Client: The target is an HNH endonuclease signature motif containing protein from Peptostreptococcus porci, with this sequence: MDNKTLQKLINWTREGKTYRCYQLNQWRGKNGIRNQALARDRYECQDCAKLGKYSKAVEVHHIKELKTHPHLFLNLDNVVCLCKECHNKRHDRDQRGGSKKIKKFENIERW

The starting antibody Fv is: VH: DVQLQESGPGLVKPSQSLSLTCTVTGYSITGISYWNWIRQFPGNELEWMGYIRSNGFTLYNPSLKSRISITRDTSKNQFFLQLNPVTTEDTATYYCARYDRKTSQLAYWGQGTLVTVSA VL: DIKMTQSPSLMSASPGEKVTMTCSASSSVNLSYWYQQKPRSSPKPWIYLTSNLASGVPARFSGSGSGTSYSLTISSMEAEDAATYYCQQSYSRPETFGAGTKLEIK

Computed backbone of the complex, before any changes:
């Protein structure tokens, strides 16, 4: 990742405009990280696979988040592919969207 | 340096069980990967049969689901194909292959073993 | 199951000719993979992720496409390129291959 792109990620995150980071061709493009990760993980949810189950992956989740590790945003080793359900369990996507506040997850703590 | 080698009987009678072994050298089958069986019919068409993952999870081609079993022996670094029962339609060259995460492709293939199903 | 249809099934080319073969998927597959197979040999990885050459593949080969339509191109035919080429999708299970394009040298 060049320094110009890194600075864009930092600035957009500071400005509350993280959606622009996900619109980069390096992320969403034909040869972007999202497509590479899905192919690498064979379009299979990796959390379901650990439980001996098959589910189609539709989300690409950052292991270390953009806010704290912008330099890892385009690093394939920093992403894992998940189905919708497993993605929601790892993160509250509604909190990132700012439309809903969720203070706790009962099912997260039951394991 | 990863090598895969198929072995097993080359001739099987109809209604019997086909059993093949894939011996893997240069990489542990418990490493993160997918260990696949693919077959090629006399007309050269290729069919993905299924895989076993490093954690033992299996996924099969639905066309074979009632007849196929893929298993492994991690102490011998081998994985196995069982197809039961077989018909003459199962005559094919059988390959084992390893998925490579960097290329997202079946990058390592064995040499293949011809299995003829004949009375 | 996603059906991969390759065209043509058989083709010939003289040395130096441009060769293009196609692979059509019955529904969108995002990315394609190609294998080269010569007689009495196992398939060899040739093109991955639609357009990347596998290790050792000559630069005269290229891959392109998206959605349901993909192609393999040889910019200038060489005798050693005579082989059967298979396309594959890995987007959906079961994984499926095309029936192959046999390429012969004139």
């Amino acid at each position: 990742m060049d320094n110009k792109t890194l600075q864009k990620l930092i600035n957009w995150t500071r400005e509350g405009k993280t959606y622009r980071c996900y619109q980069l061709n390096q992320w969403r493009g034909k040869n972007g990280i999202r497509n590479q990760a899905l192919a690498r993980d064979r379009y299979e949810c990796q959390d379901c696979a650990k439980l001996g189950k098959y589910s189609k992956a539709v989300e690409v989740h950052h292991i270390k988040e953009l806010k704290t590790h912008p330099h890892l945003f385009l690093n394939l080793d920093n992403v894992v592919c998940l189905c919708k359900e497993c993605h929601n369990k790892r993160h509250d996507r509604d909190q990132r969207g700012g439309s809903k506040k969720i203070k706790k997850f009962e099912n997260i703590e039951r394991w | 340096d990863v090598q895969l080698q198929e072995s097993g009987p080359g001739l099987v009678k109809p209604s019997q069980s086909l059993s093949l072994t894939c011996t893997v050298t240069g990489y542990s089958i418990t490493g993160i990967s997918y260990w696949n069986w693919i077959r090629q019919f006399p007309g050269n068409e290729l069919e993905w049969m299924g895989y076993i993952r490093s954690n033992g999870f299996t996924l099969y081609n639905p066309s074979l689901k009632s007849r196929i079993s893929i298993t492994r022996d991690t102490s011998k670094n081998q994985f196995f194909l069982q197809l039961n029962p077989v018909t003459t339609e199962d005559t094919a060259t059988y390959y084992c292959a390893r998925y490579d995460r960097k290329t997202s492709q079946l990058a390592y293939w064995g040499q293949g073993t011809l299995v003829t199903v004949s009375a | 199951d996603i059906k991969m249809t390759q065209s043509p099934s058989l083709m010939s080319a003289s040395p130096g000719e441009k060769v293009t073969m196609t692979c059509s998927a019955s529904s969108s597959v995002n990315l394609s993979y190609w294998y080269q197979q010569k007689p009495r040999s196992s398939p060899k990885p040739w093109i991955y992720l639609t357009s990347n050459l596998a290790s050792g593949v000559p630069a005269r080969f290229s891959g392109s496409g998206s959605g349901t339509s993909y192609s393999l191109t040889i910019s200038s035919m060489e005798a050693e390129d005579a082989a059967t080429y298979y396309c594959q999708q890995s987007y959906s299970r079961p994984e499926t291959f095309g029936a192959g394009t046999k390429l012969e040298i004139k």

Consultant: All the structures here, and all the verdicts on whether an edit helps, harms or spares binding, are computed rather than measured.

Client: Numbering sequentially along each chain, the first design has phenylalanine in place of heavy Tyr99. What happens?

Consultant: This CDR-H3 tyrosine rests against target Arg42 and hydrogen-bonds to the backbone of target Ala39 and Arg40. Predicted binding is stronger with the edit, and this design becomes the incumbent. Phenylalanine gives up the hydrogen bonds but keeps the Arg42 packing. Perhaps those bonds do not repay the cost of taking the hydroxyl out of water.

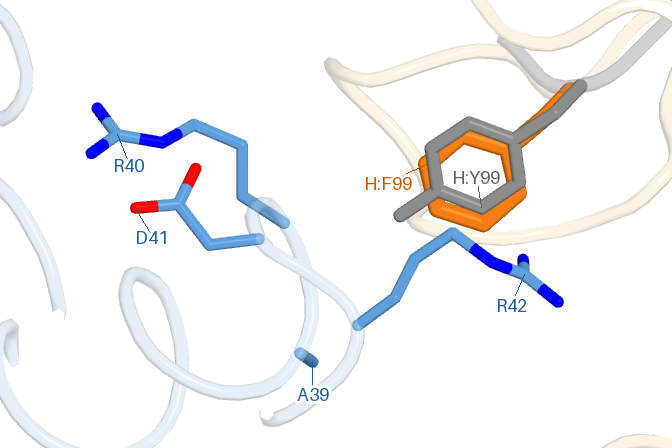
Phenylalanine (orange) in place of heavy Tyr99 (gray), with target Ala39, Arg40, Asp41 and Arg42 in blue. These views use one predicted model apiece and draw its polar contacts as dashes; the discussion ignores those that don't recur across predictions.

Client: What about threonine in place of light Glu95?

Consultant: The glutamate, in CDR-L3, forms a salt bridge with target Arg42. Predicted binding is essentially unchanged, so the incumbent stays. Threonine only grazes Arg42, while light Arg93 loses both its hydrogen bond to that residue's backbone and its closeness to the positive charge. Reduced repulsion may offset the lost bonds.

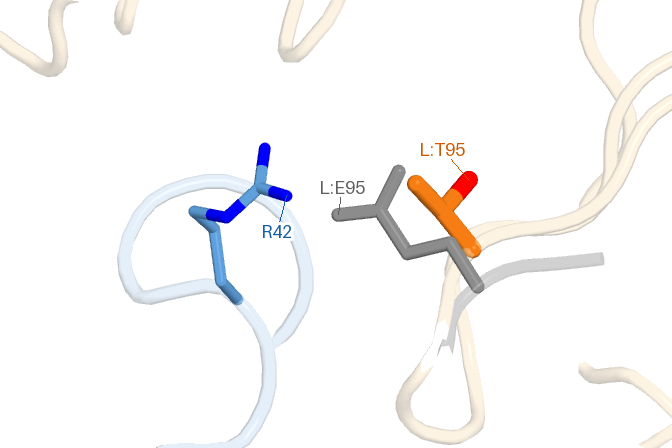
Threonine in place of light Glu95, with target Arg42.

Client: And phenylalanine in place of light Leu31?

Consultant: This CDR-L1 leucine only brushes target Asn35, Ala39 and Tyr43. The design outperforms the incumbent in silico and replaces it. The ring packs against Asn35 and Ala39 on a target helix, and light Ser66 meets target Lys30, although light Tyr91 loses a backbone hydrogen bond to target Lys56. The larger side chain probably covers a surface that leucine hardly reaches.

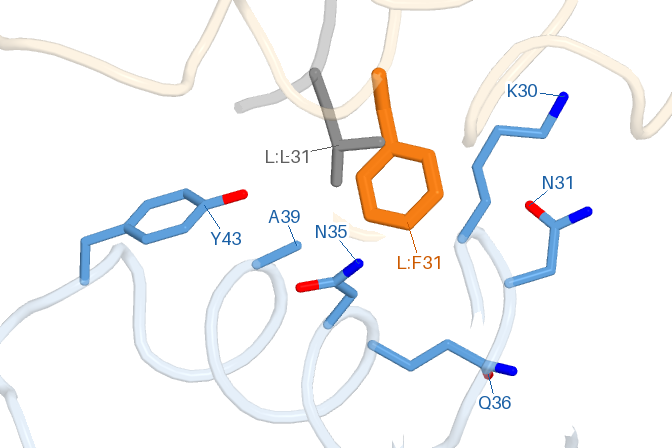
Phenylalanine in place of light Leu31, with target residues including Asn35, Ala39 and Tyr43.

Client: How does aspartate in place of light Asn30 fare?

Consultant: The asparagine, also in CDR-L1, hydrogen-bonds to target Tyr43. Predicted binding is about the same, and the edit is not kept. Aspartate makes that bond too, which suggests that either similarly sized side chain can partner the tyrosine hydroxyl.

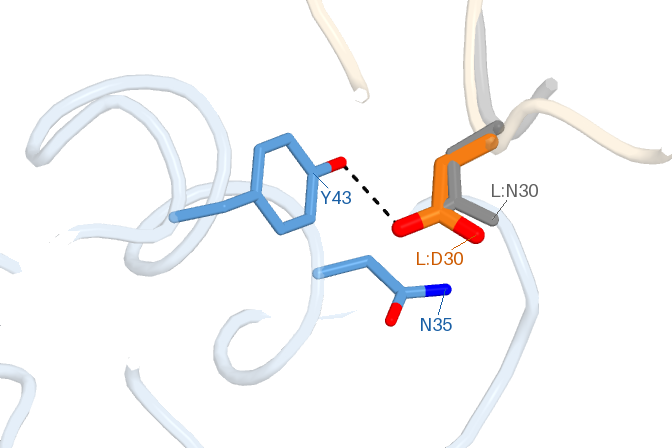
Aspartate in place of light Asn30, with target Asn35 and Tyr43.

Client: What does aspartate in place of heavy Phe99 do?

Consultant: The incumbent's ring lies against target Arg42. This design is expected to be a weaker binder, so phenylalanine stays. Aspartate forms a salt bridge with Arg42, and heavy Ser104 gains a hydrogen bond to the target Ala39 backbone, while light Arg93 loses its bond to the Arg42 backbone. The charge pair apparently cannot make up for losing the ring and dehydrating a carboxylate.

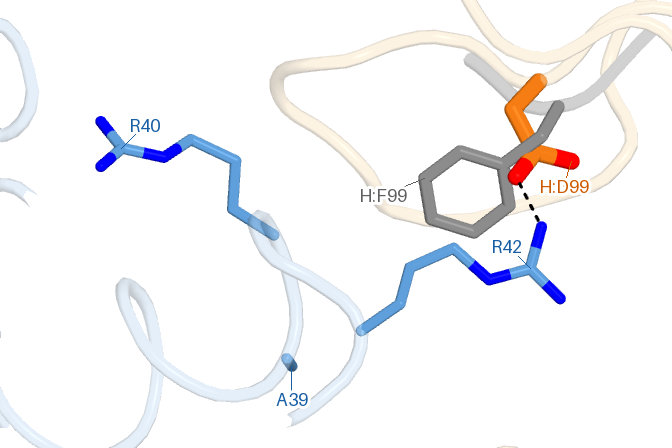
Aspartate in place of heavy Phe99, with target Ala39, Arg40 and Arg42.

Client: Next is histidine in place of heavy Tyr34.

Consultant: That CDR-H1 tyrosine also leans on target Arg42. The design roughly ties the incumbent in silico and is set aside. Histidine keeps the packing and hydrogen-bonds to target Glu44. Heavy Asn36 gains a hydrogen bond to Arg42, and heavy Arg53 a salt bridge to Glu44. These polar contacts may do little more than replace bonds to water.

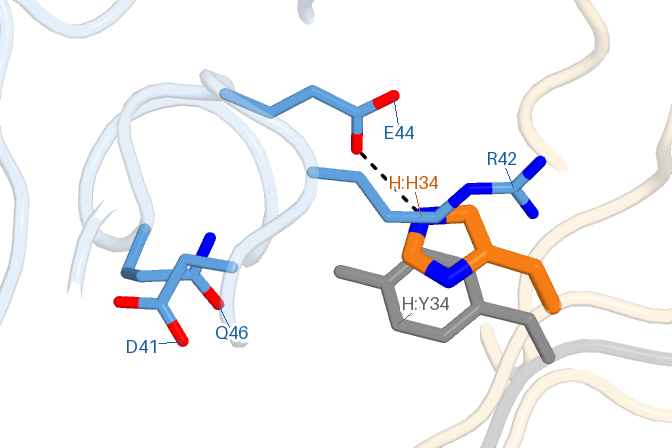
Histidine in place of heavy Tyr34, with target Asp41, Arg42, Glu44 and Gln46.

Client: And arginine in place of heavy Ile32?

Consultant: This CDR-H1 isoleucine has no lasting contact with the target. Predicted binding is effectively unchanged, and the incumbent stands. Arginine finds no stable partner either, though heavy Phe99 picks up contact with target Arg40. The position probably lies outside the working interface.

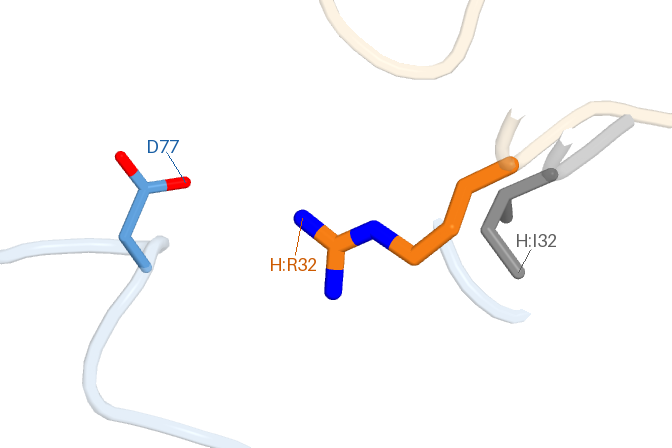
Arginine in place of heavy Ile32, with target Asp77.

Client: What about alanine in place of light Ser32?

Consultant: The serine sits in CDR-L1 without consistently touching the target. The edit leaves predicted binding about level and is not carried forward. Alanine makes no regular contact either, so the hydroxyl seems to matter little.

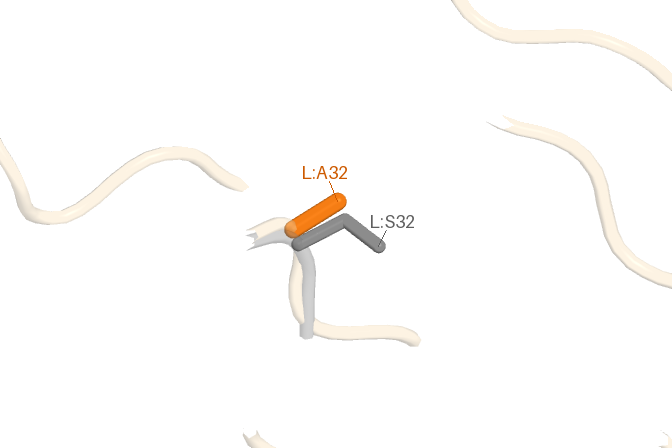
Alanine in place of light Ser32, with no target residue near enough to draw.

Client: What comes of aspartate in place of heavy Ser104?

Consultant: This CDR-H3 serine nestles against target Ala39 and hydrogen-bonds to the target Arg40 backbone. Predicted binding is sharply reduced, so serine stays. Aspartate retains those contacts and adds packing against Arg40, so the contacts do not explain the drop. One possibility is that a negative charge is costly so near the helix's backbone carbonyls.

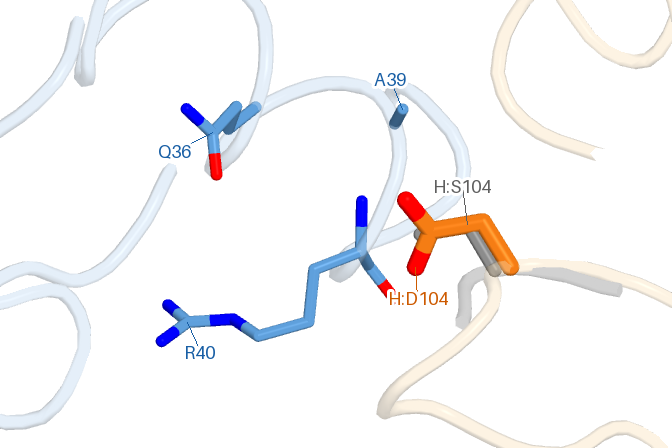
Aspartate in place of heavy Ser104, with target Gln36, Ala39 and Arg40.

Client: This design combines proline in place of heavy Phe57, valine in place of heavy Ser104 and phenylalanine in place of light Arg93. How does it compare?

Consultant: Heavy Phe57, in CDR-H2, covers target Gly52, Lys53 and Tyr54. Heavy Ser104 meets target Ala39 and the Arg40 backbone. Light Arg93, in CDR-L3, hydrogen-bonds to the target Arg42 backbone, close to that residue's like charge. The design underperforms in silico by a wide margin, and none of its edits is kept.

Proline touches target Ala49, Lys50 and Gly52, leaving Lys53 and Tyr54. Valine contacts target Ala39 and Arg40 without the hydrogen bond, and the new light phenylalanine trades its position's backbone bond for contact with target Tyr54. Lost bonds or a proline-constrained loop could be responsible, but no single edit can be blamed.

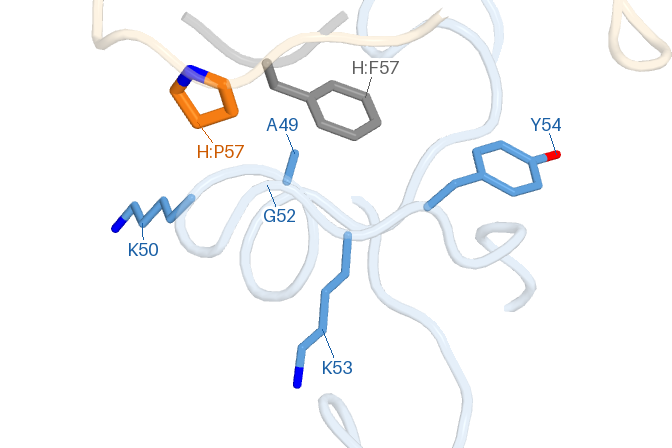
Proline in place of heavy Phe57, with target Ala49, Lys50, Gly52, Lys53 and Tyr54.

Client: And lysine in place of light Arg93?

Consultant: The arginine bonds to the target Arg42 backbone despite their shared charge. Predicted binding hardly moves, and the incumbent remains. Lysine keeps that arrangement and adds a salt bridge to target Glu44. Heavy Asn36, Tyr51 and Phe99 gain contacts with target Arg42, Glu44 and Arg40, respectively. Either long, basic side chain seems to serve, with no evident benefit from the extra contacts.

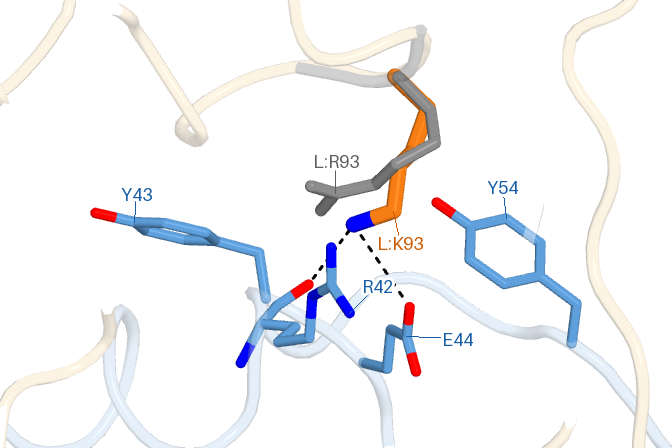
Lysine in place of light Arg93, with target Arg42, Tyr43, Glu44 and Tyr54.

Client: How about asparagine in place of light Tyr33?

Consultant: This CDR-L1 tyrosine just skims target Ala39. Predicted binding is weaker, so the edit is dropped. Asparagine has no persistent target contact. Some packing appears elsewhere, but light Phe31 loses target Asn35, light Ser66 loses target Lys30, and heavy Asn55 loses its bond to target Ala49. The tyrosine may act mainly by holding its neighbours in position.

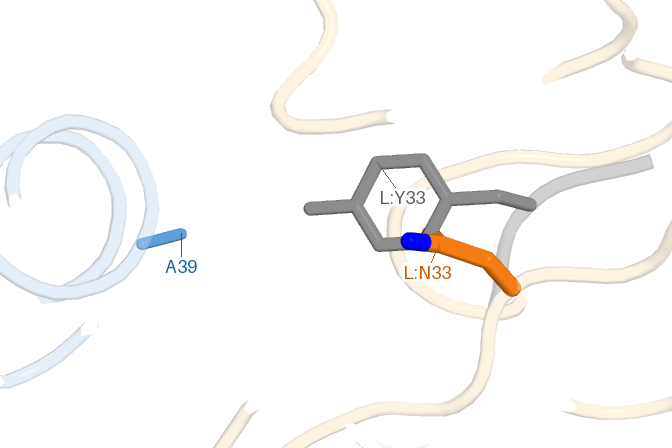
Asparagine in place of light Tyr33, with target Ala39.

Client: What happens with asparagine in place of heavy Phe99?

Consultant: The phenylalanine packs against target Arg42. This design is expected to be a much weaker binder, and the incumbent holds. Asparagine hydrogen-bonds to Arg42, and heavy Tyr34 to target Glu44. However, heavy Arg101 loses its salt bridge to target Asp41, and heavy Ser104 lets go of target Ala39 and Arg40. The ring may therefore also brace CDR-H3.

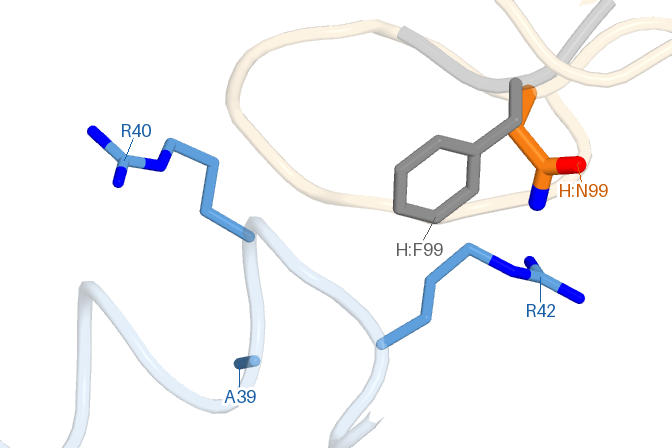
Asparagine in place of heavy Phe99, with target Ala39, Arg40 and Arg42.

Client: And serine in place of heavy Arg101?

Consultant: This CDR-H3 arginine forms a salt bridge with target Asp41 and lies against target Arg40, despite their like charges. Predicted binding is reduced, so arginine stays. Serine still touches Arg40, as heavy Phe99 now does, but the bridge is gone. Attraction to Asp41 probably outweighs repulsion from Arg40.

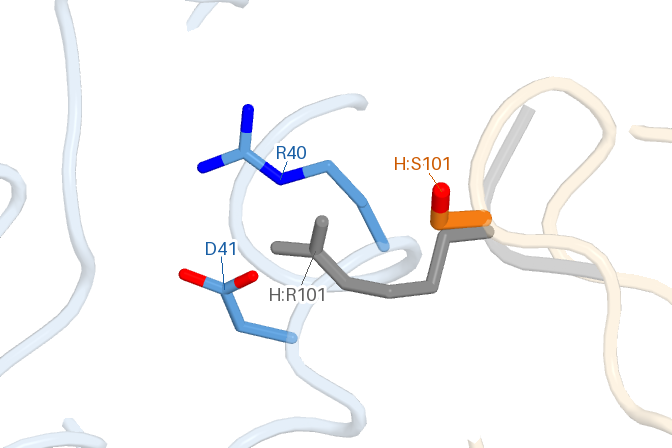
Serine in place of heavy Arg101, with target Arg40 and Asp41.

Client: What about tryptophan in place of heavy Phe99?

Consultant: Again the starting contact is the ring against target Arg42. The design underperforms in silico and is discarded. Tryptophan keeps that packing, heavy Tyr34 and Tyr51 gain contacts with target Glu44, and heavy Asn36 bonds to Arg42, so the contacts offer no explanation. Taken with tyrosine, aspartate and asparagine, the result suggests a site suited to a compact ring without polar groups.

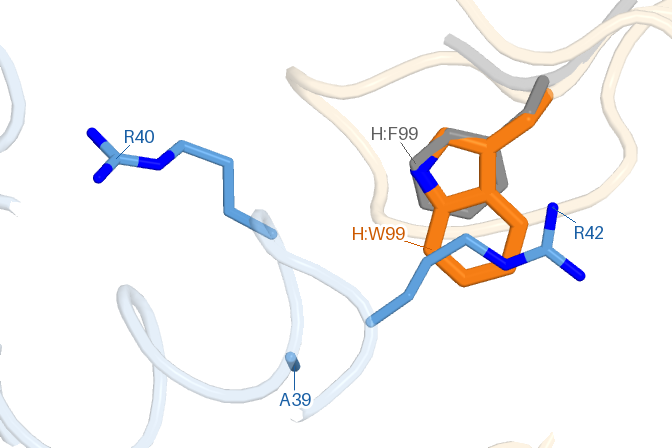
Tryptophan in place of heavy Phe99, with target Ala39, Arg40 and Arg42.

Client: How does isoleucine in place of heavy Asn55 do?

Consultant: In the incumbent, this CDR-H2 asparagine hydrogen-bonds to the target Ala49 backbone. Predicted binding is roughly unchanged, so asparagine remains. Isoleucine rests against Ala49, and heavy Arg53 gains a salt bridge to target Glu44. These gains plausibly balance the lost bond.

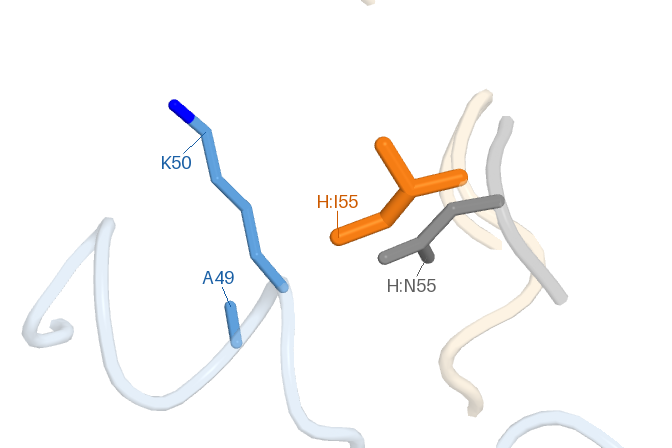
Isoleucine in place of heavy Asn55, with target Ala49 and Lys50.

Client: What about arginine in place of heavy Ile32, phenylalanine in place of heavy Leu106 and aspartate in place of light Glu95, together?

Consultant: Neither heavy Ile32 nor heavy Leu106, in CDR-H3, keeps contact with the target, while light Glu95 forms a salt bridge with target Arg42. Predicted binding is improved, and this design becomes the incumbent.

Heavy Arg32 still has no stable partner, heavy Phe106 lightly touches Arg42, and light Asp95 preserves the bridge. Heavy Asn55 loses its bond to target Ala49. The shorter acid and added ring may fit around Arg42 better. The arginine edit makes no clear difference alone, but the others are not isolated, so the credit belongs to the combination.

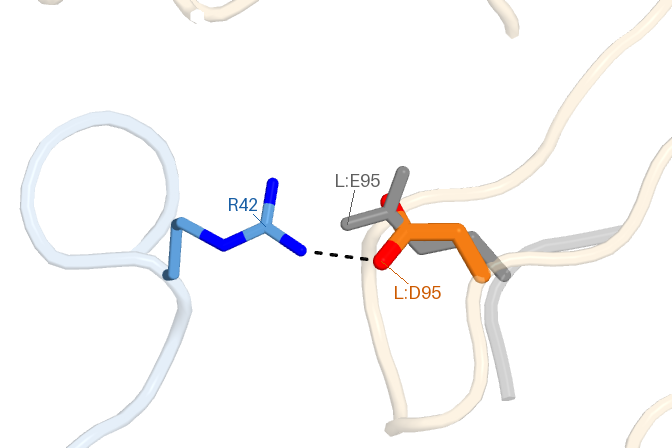
Aspartate in place of light Glu95, with target Arg42.

Client: Which design is best overall?

Consultant: That last one, with this sequence: VH: DVQLQESGPGLVKPSQSLSLTCTVTGYSITGRSYWNWIRQFPGNELEWMGYIRSNGFTLYNPSLKSRISITRDTSKNQFFLQLNPVTTEDTATYYCARFDRKTSQFAYWGQGTLVTVSA VL: DIKMTQSPSLMSASPGEKVTMTCSASSSVNFSYWYQQKPRSSPKPWIYLTSNLASGVPARFSGSGSGTSYSLTISSMEAEDAATYYCQQSYSRPDTFGAGTKLEIK

It carries heavy Arg32, Phe99 and Phe106 with light Phe31 and Asp95. It is expected to be a much stronger binder than the starting design, and its interface is modelled with confidence.

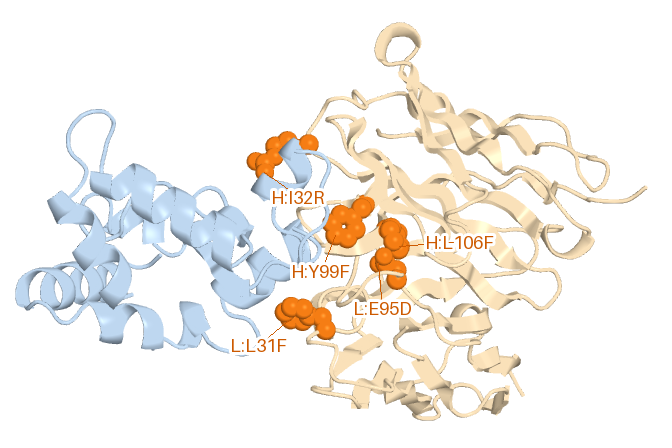
The whole final complex, with the target pale blue, the binder pale orange and the side chains that differ from the start as orange spheres.

Client: So what does this target want from a binder?

Consultant: The predictions favor surrounding target Arg42 with aromatic rings, at heavy positions 34, 51 and 99, with phenylalanine the best residue tried at 99. Light Ser90 and Asp95 give Arg42 polar partners, although threonine's tie with glutamate suggests that an acid at light 95 is not essential.

Along the target helix, they favor phenylalanine at light 31 against Asn35 and Ala39, tyrosine nearby at light 33, and a small, neutral serine at heavy 104 bonding to the Arg40 backbone. Just beyond, they favor arginine at heavy 101 for target Asp41. Heavy Phe57 covers the target loop from Gly52 to Tyr54, though its contribution is not isolated. Light 30, light 93 and heavy 34 tolerate the similar residues tried.

The predictions argue against small polar residues or tryptophan at heavy 99, aspartate at heavy 104, and shrinking light Tyr33 or heavy Arg101. They favor well-fitted packing over simply adding hydrogen bonds and salt bridges.